Designing a minibinder against a Variovorax DUF2384 protein

Our target was a DUF2384 domain-containing protein from Variovorax, and the sequence used may represent just one domain of it.

Target sequence: MLDLARQIFDVIDGRQALSPTKFIEMVDLDLDAFAINAHVHRSTITRSPTAQNIQSHIRATLQVLAAVMKTSGGDLQPAIFWYRNESLAAFDHKTAEALVAEGRAADVLDLLASYQTGFVG

The site ran across helices and loops, taking in the target's V68 to S87, its L112 to V120, and D28. We began with a 93-residue minibinder that faced this surface with its first and third helices.

Starting design: HEEEASAGGLSAAQVRYLIEKVEKLVEIIEALYAKVRSKITPEQREEIEAKLAEAKELLKKIDRGHVTFEELRRLFHIVFALDFALYYYEQQN

The two are predicted to dock like this:
Amino acid sequence: MLDLARQIFDVIDGRQALSPTKFIEMVDLDLDAFAINAHVHRSTITRSPTAQNIQSHIRATLQVLAAVMKTSGGDLQPAIFWYRNESLAAFDHKTAEALVAEGRAADVLDLLASYQTGFVG
Amino acid sequence: HEEEASAGGLSAAQVRYLIEKVEKLVEIIEALYAKVRSKITPEQREEIEAKLAEAKELLKKIDRGHVTFEELRRLFHIVFALDFALYYYEQQN
């Protein structure tokens, strides 16, 4: 997580913060997808990039991606594919992306932790 | 004009890159399996070997210009399921 966060830090309005633009580029999203996931209007991303909900959404996403990368050789792109496309049976076949957008990143992290201590089907 | 990302928003170049990464993951999985094979039951071995065989057959059959999104999803599902399970088995010792 720290290495991913360091890649997208920027100075915004005199403060160090996570850059939504760098994040979008890193995970190969588009602006509309990010706006939906973070529950903001598209214009908020450019006008208020340090908004708490934007910052916490980016942070939660990076936590999940880092956890997946930990077990899979450290490559970001496979982790992004899993994050966006794997249907999680334990969570009504929602993707990790959908769960993070719902504020449930902790549930995804708990699931990933259970794989490391429990059985995976 | 570019072909719209027909495989779930991915270009043909992005799909090819992902397949290369999956091939690397399969190598990691095979190395993990070799380490843990003696620690797990015959039933677990059979399931892992069947899933590995399926992943390898998908990789052989995938025409990188013609892979469907569902084939990609199935491949990644298998590979990550194996990776998570084998990582757990390795940690038991």

Everything you will see was computed rather than measured: the interfaces were modelled, and effects on binding were predicted from those models. A script chose the replacements, making each variant from the best design so far. A replaced residue is always the binder's, and I will say when a residue is the target's.

1. The first variant combined L18→Y and F69→N. L18, in helix 1, had rested on the target's Q77 and F81, and F69, in helix 3, on its F81 and N85. Predicted engagement fell far below that of the starting design. No reliable binding arrangement emerged. Both replacements put polar groups beside the target's F81 ring, which may have disturbed its hydrophobic cover, but we could not tell their effects apart.

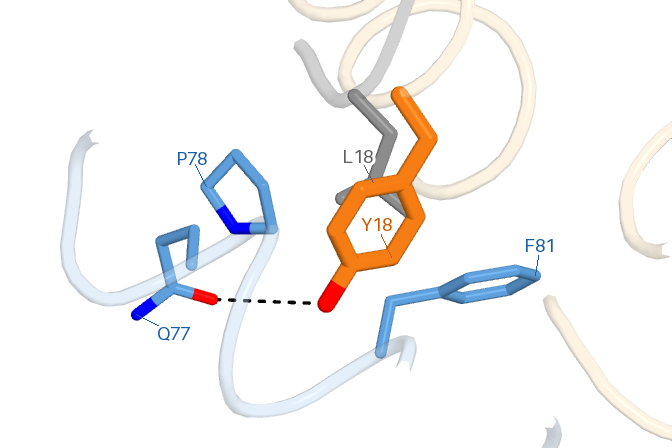
L18→Y near the target's Q77, P78 and F81, with the old side chain in gray, the new one in orange and target residues in blue. Each close-up shows one of several predicted models, with close polar atoms joined by dashes; the text follows the consensus of the predictions, so the two can differ.

2. Next came A81→N and Y87→F, in helix 3. The binder's A81 had grazed the target's V120, and Y87 had lain against its T71. With these adopted, the target was expected to be held about equally tightly, so we kept neither. The binder shifted: N81 brushed the target's E86, F87 met its Q116, and Y88 reached its F119, while D83 left its S72. Gains and losses may have cancelled.

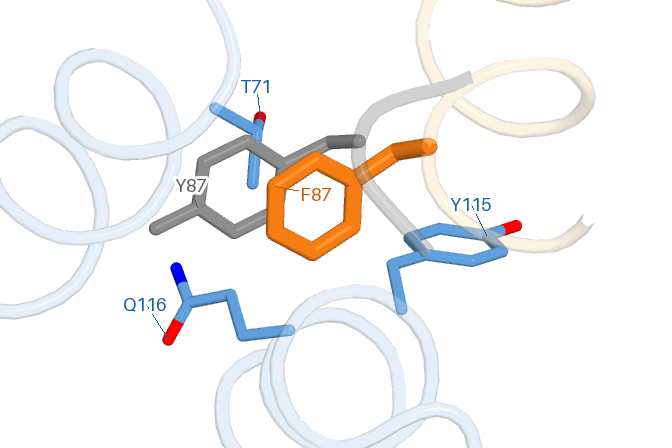
Y87→F with the target's T71, Y115 and Q116.

3. We then looked at L72→A with F80→V, also in helix 3. L72 had touched the target's F81, and F80 had nestled among its V68, S72, P78 and W82. The prediction was greatly reduced binding. The model could not place the binder with confidence. Both side chains shrank, probably leaving nonpolar surface unfilled.

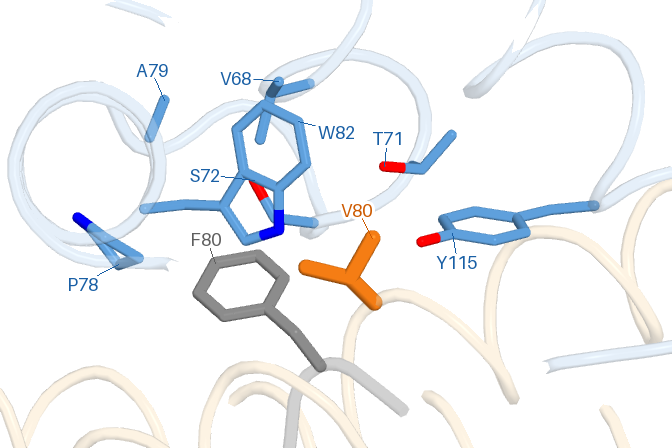
F80→V among the target's V68, S72, P78 and W82.

4. This variant paired Y17→F with F84→L. Y17, in helix 1, had leaned on the target's Q77, and F84, in helix 3, on its T71, W82, L112 and Y115. Modelled engagement was lower than for the best design so far. The placement was uncertain, leaving open whether the missing hydroxyl or the missing ring mattered.

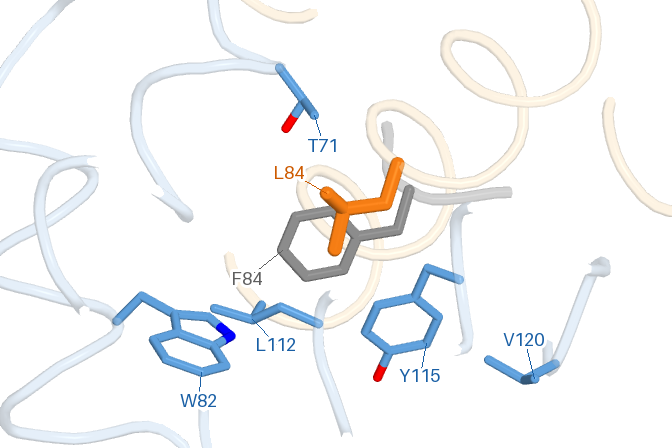
F84→L beside the target's T71, W82, L112 and Y115.

5. L10→I changed a residue in the loop before helix 1 that had sat against the target's F81. The predicted hold on the target stayed about the same, and we left L10 in place. Isoleucine only skimmed that ring, and R73 lost its hydrogen bond to the backbone of the target's N85. Apparently these were affordable losses.

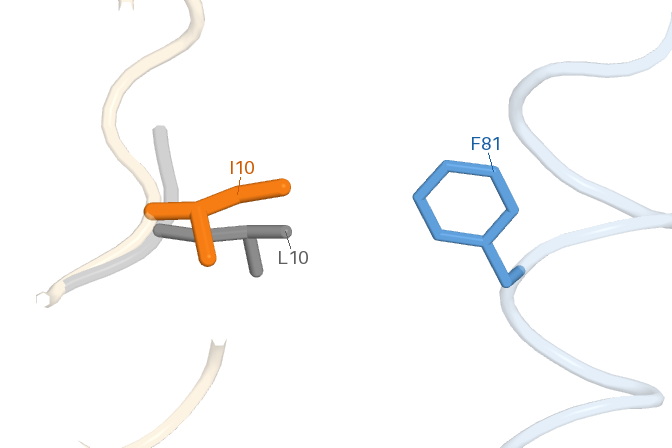
L10→I next to the target's F81.

6. Now take F84→L alone, at the ring that had contacted the target's T71, W82, L112 and Y115. The computed verdict was much weaker binding. No dependable complex was found. Leucine is hydrophobic too, so this patch probably needed phenylalanine's reach and flat aromatic face. Why the drop was milder alongside Y17→F remained unexplained.

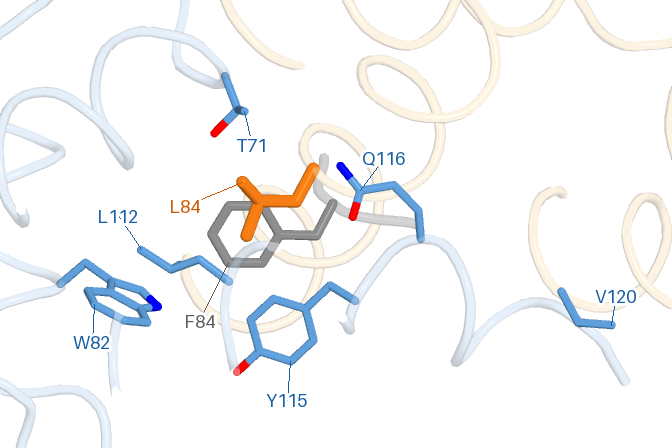
F84→L with the target's T71, W82, L112, Y115 and Q116.

7. F69→K and D83→Y came together in helix 3. F69 had covered the target's F81 and N85, while D83 had hydrogen-bonded to its T71 and touched its S72. Predicted engagement declined, and the binder's position was left in doubt. A charge beside the target's F81 could have been responsible, as could a bulky ring at position 83.

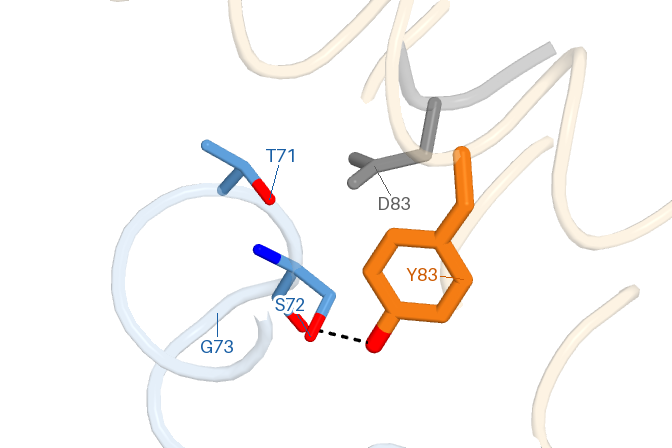
D83→Y near the target's T71, S72 and G73.

8. Here L72→E accompanied F84→L. L72 had adjoined the target's F81, and F84 the patch around its W82 and Y115. We would expect this variant to hold the target far more weakly. It yielded no trustworthy arrangement. Since F84→L had done comparable damage alone, we learned little about the glutamate.

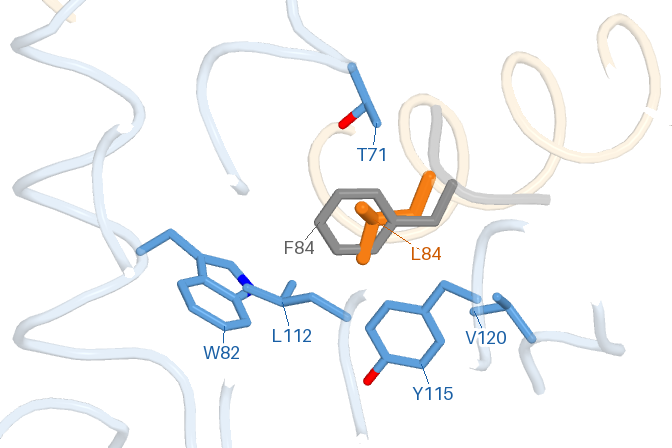
F84→L, with the variant laid onto the earlier design's pose, beside the target's T71, W82, L112 and Y115.

9. We turned to Y17→N with F80→I. Y17 had contacted the target's Q77, and F80 its V68, S72, P78 and W82. The prediction was a large loss of binding, with no convincing placement. Each replacement removed an aromatic ring, and either could have left too little surface against the target.

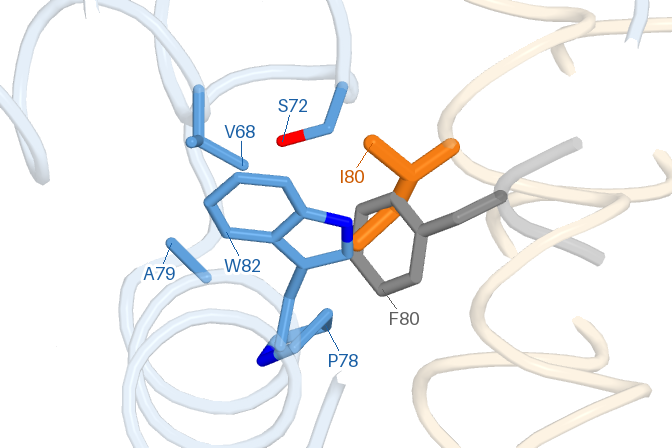
F80→I among the target's V68, S72, P78, A79 and W82.

10. D83→I replaced the aspartate that had hydrogen-bonded to the target's T71 and touched its S72. Modelled engagement was comparable to the best design so far, which stayed unchanged. I83 met the target's S72, as did Y87, but L25 left that residue, and K24 lost its salt bridge to the target's D75. The aspartate's hydrogen bond therefore seemed dispensable.

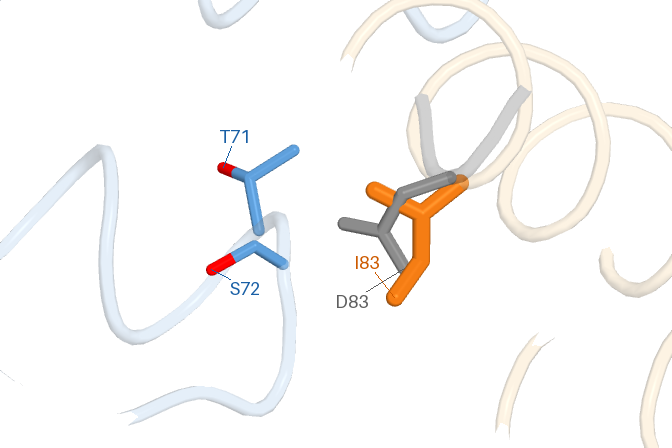
D83→I beside the target's T71 and S72.

11. L25→N, in helix 1, was tried with D83→P. Both original residues had touched the target's S72, with D83 also bonding to its T71. The expected hold was much weaker, and no binding arrangement was credible. Proline lacks the backbone hydrogen that a helix uses, so it may have distorted helix 3, although losing the leucine could also have contributed.

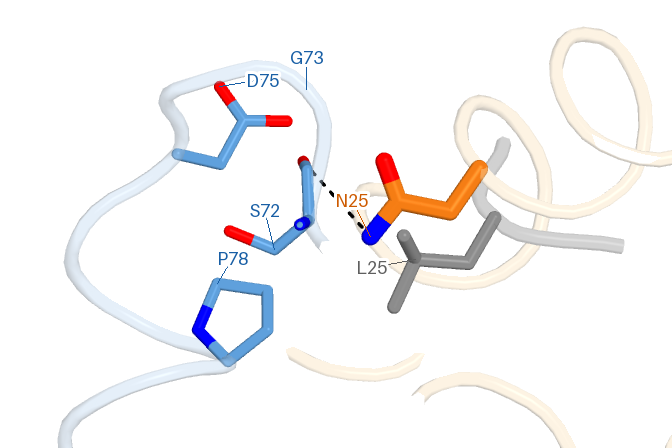
L25→N near the target's S72, G73, D75 and P78.

12. Consider I28→M with Y88→R. I28, in helix 1, had scarcely reached the target's G73, while Y88, in helix 3, had lain along its Q116, T117 and G118. The prediction was enhanced binding, and this became the best design so far. M28 settled against the target's S72 and G73. R88 touched its T117 and G118 and hydrogen-bonded to the backbone of its Y115. Long, flexible side chains may have suited these edges, though neither could claim the gain alone.

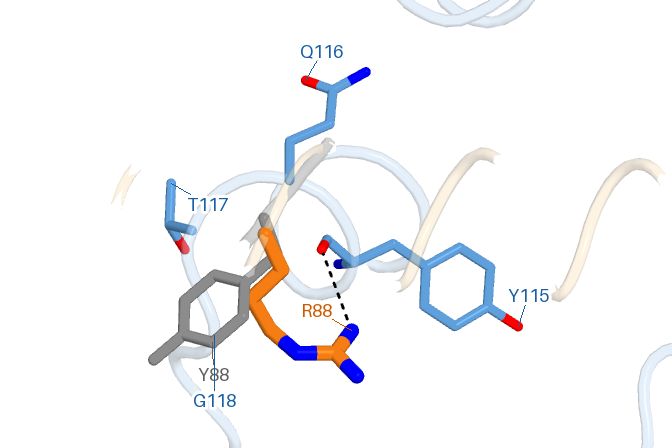
Y88→R along the target's Y115, Q116, T117 and G118.

13. On that new background, D83→L removed the aspartate's hydrogen bond to the target's T71, next to its contact with S72. Predicted engagement improved, and we carried the replacement forward. Leucine lay against both target residues, although R88 lost its backbone hydrogen bond. Plausibly, leucine avoided the cost of partly burying a charge while fitting a helix better than isoleucine, which branches near the backbone. Remember, though, that isoleucine was tried on a different background.

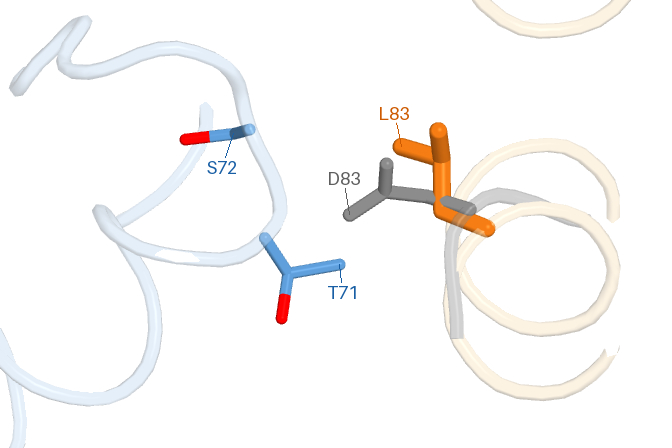
D83→L beside the target's T71 and S72.

14. L52→A was combined with Y87→K. L52, in helix 2, had made no lasting contact with the target, and Y87 had rested on the target's T71. The target was predicted to be held more tightly, so both were kept. A52 stayed clear of the interface, and K87 only brushed the target's T71, S72 and G73. F84 gained contact with the target's S72 as L25 and M28 lost it. These contacts did not clearly explain the improvement.

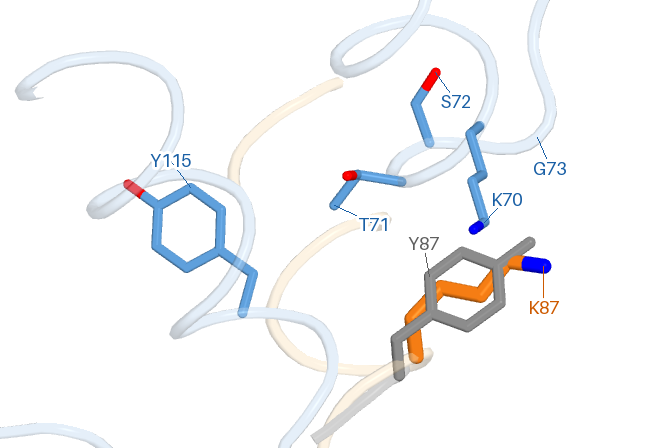
Y87→K near the target's K70, T71, S72 and G73.

15. We looked next at F69→L with A85→G, in helix 3. F69 had touched the target's F81 and N85, whereas A85 had no regular partner. Predicted binding hardly changed, and neither was adopted. G85 made no persistent contact, and L69 kept only the target's F81, with some reshuffling around its S72. A smaller hydrophobic side chain seemed sufficient at position 69.

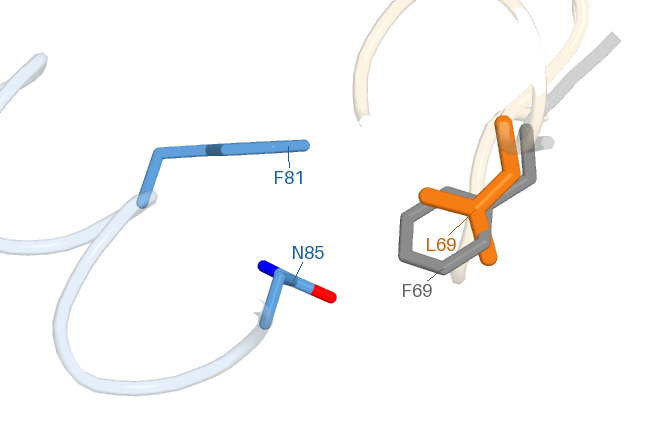
F69→L beside the target's F81 and N85.

16. F80→I, on its own, replaced the ring lying among the target's V68, S72, P78 and W82. Computed engagement dropped sharply. Of those partners, isoleucine retained only W82; the binder shifted, and F84 came away from the target's S72 and W82. The ring probably both filled this hollow and positioned its neighbour, consistent with the earlier variants that lacked it.

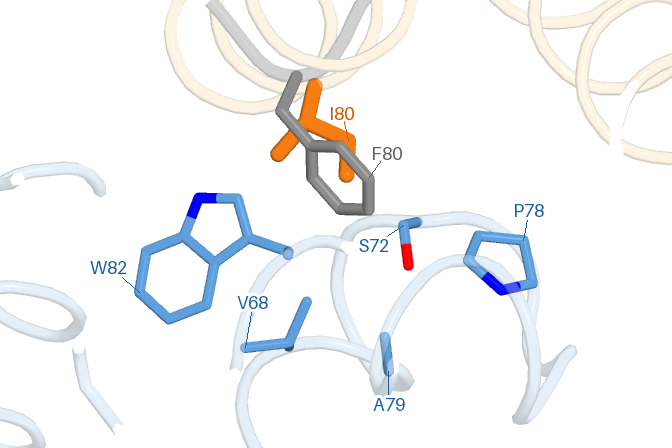
F80→I with the target's V68, S72, P78 and W82.

17. Q14→A was paired with R88→F. Q14, in helix 1, had hydrogen-bonded to the target's D28, and R88 had touched its G118. The expected result was a looser hold. A14 lost touch with the target, while F88 spread across its Q116, T117 and G118. That broader contact did not rescue the variant; the missing hydrogen bond or the missing arginine could have been the cause.

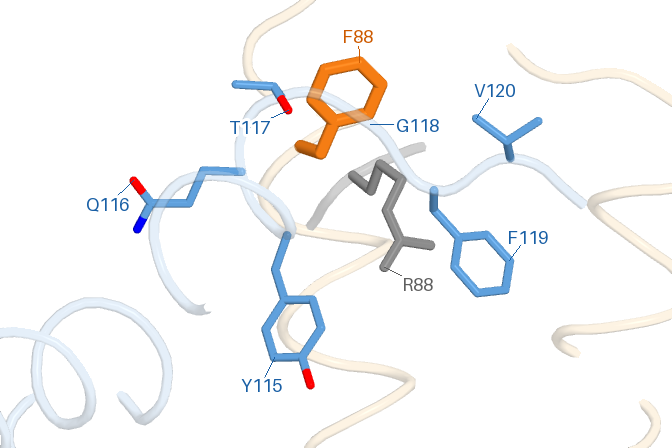
R88→F along the target's Q116, T117 and G118.

18. H77→V and Q91→H both fell in helix 3. H77 had rested against the target's E86 and hydrogen-bonded to it, while Q91 had just grazed its Q116. The prediction was greatly reduced binding. V77 hardly reached the glutamate, and H91 made no lasting contact. Valine cannot hydrogen-bond through its side chain, so I suspect the loss of H77, though it was not tested separately.

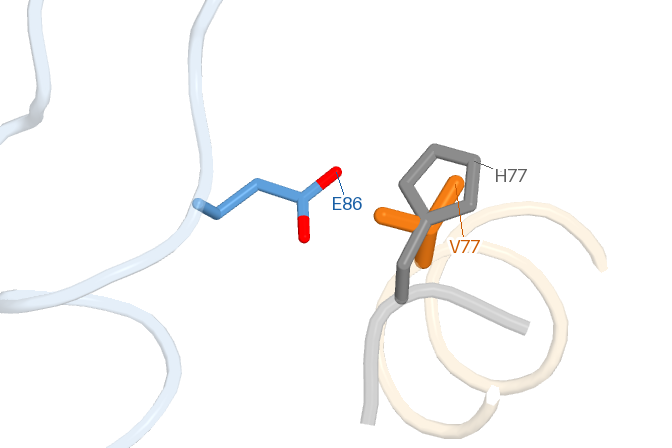
H77→V next to the target's E86.

19. This variant joined E2→N with F69→L. E2, in the opening loop, had no consistent target contact, and F69 had lain on the target's F81 and N85. Predicted engagement was comparable to the best design so far, so neither was kept. N2 remained uninvolved, and L69 again retained the target's F81. L83 and F84 left the target's S72 as L25 returned to it. Once more, leucine appeared adequate at position 69.

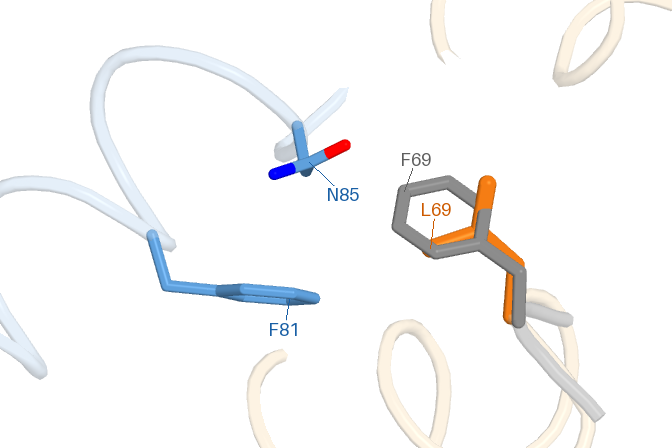
F69→L with the target's F81 and N85.

The best design overall was variant 14, carrying I28→M, L52→A, D83→L, Y87→K and Y88→R. Its predicted binding was far better than that of the starting design, and its interface was modelled with confidence.

Final design: HEEEASAGGLSAAQVRYLIEKVEKLVEMIEALYAKVRSKITPEQREEIEAKAAEAKELLKKIDRGHVTFEELRRLFHIVFALLFALKRYEQQN

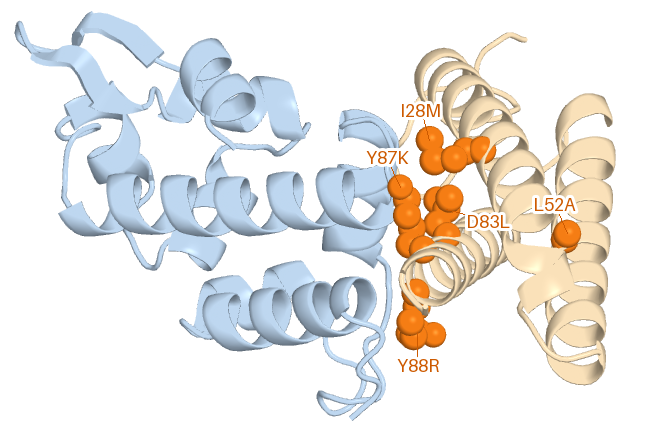
The whole final complex, with the target in pale blue, the binder in pale orange and side chains that differ from the start as orange spheres.

So what did this target want? Above all, the predictions favored aromatic rings at binder positions 80 and 84: F80 among the target's V68, S72, P78 and W82, and F84 reaching its T71, W82, L112 and Y115. They also favored hydrophobic cover for the target's F81, supplied by L10, L18, F69, L72 and F76, with isoleucine tolerated at position 10 and leucine at 69. At position 83, beside the target's S72, they preferred leucine to aspartate.

Around that core, the favored design kept polar links from Q14 to the target's D28, K21 to its D75, R73 to its N85 backbone and S87, and H77 to its E86, although none was tested by a lone replacement. Flexible M28, K87 and R88 suited the edges in the models, but each arrived with a second replacement.

Most clearly, the predictions advised against trading F80 or F84 for smaller aliphatic side chains. On evidence from paired replacements only, they also discouraged polar or charged substitutes for the hydrophobic residues around the target's F81, proline within helix 3, and giving up the hydrogen bond to the target's E86.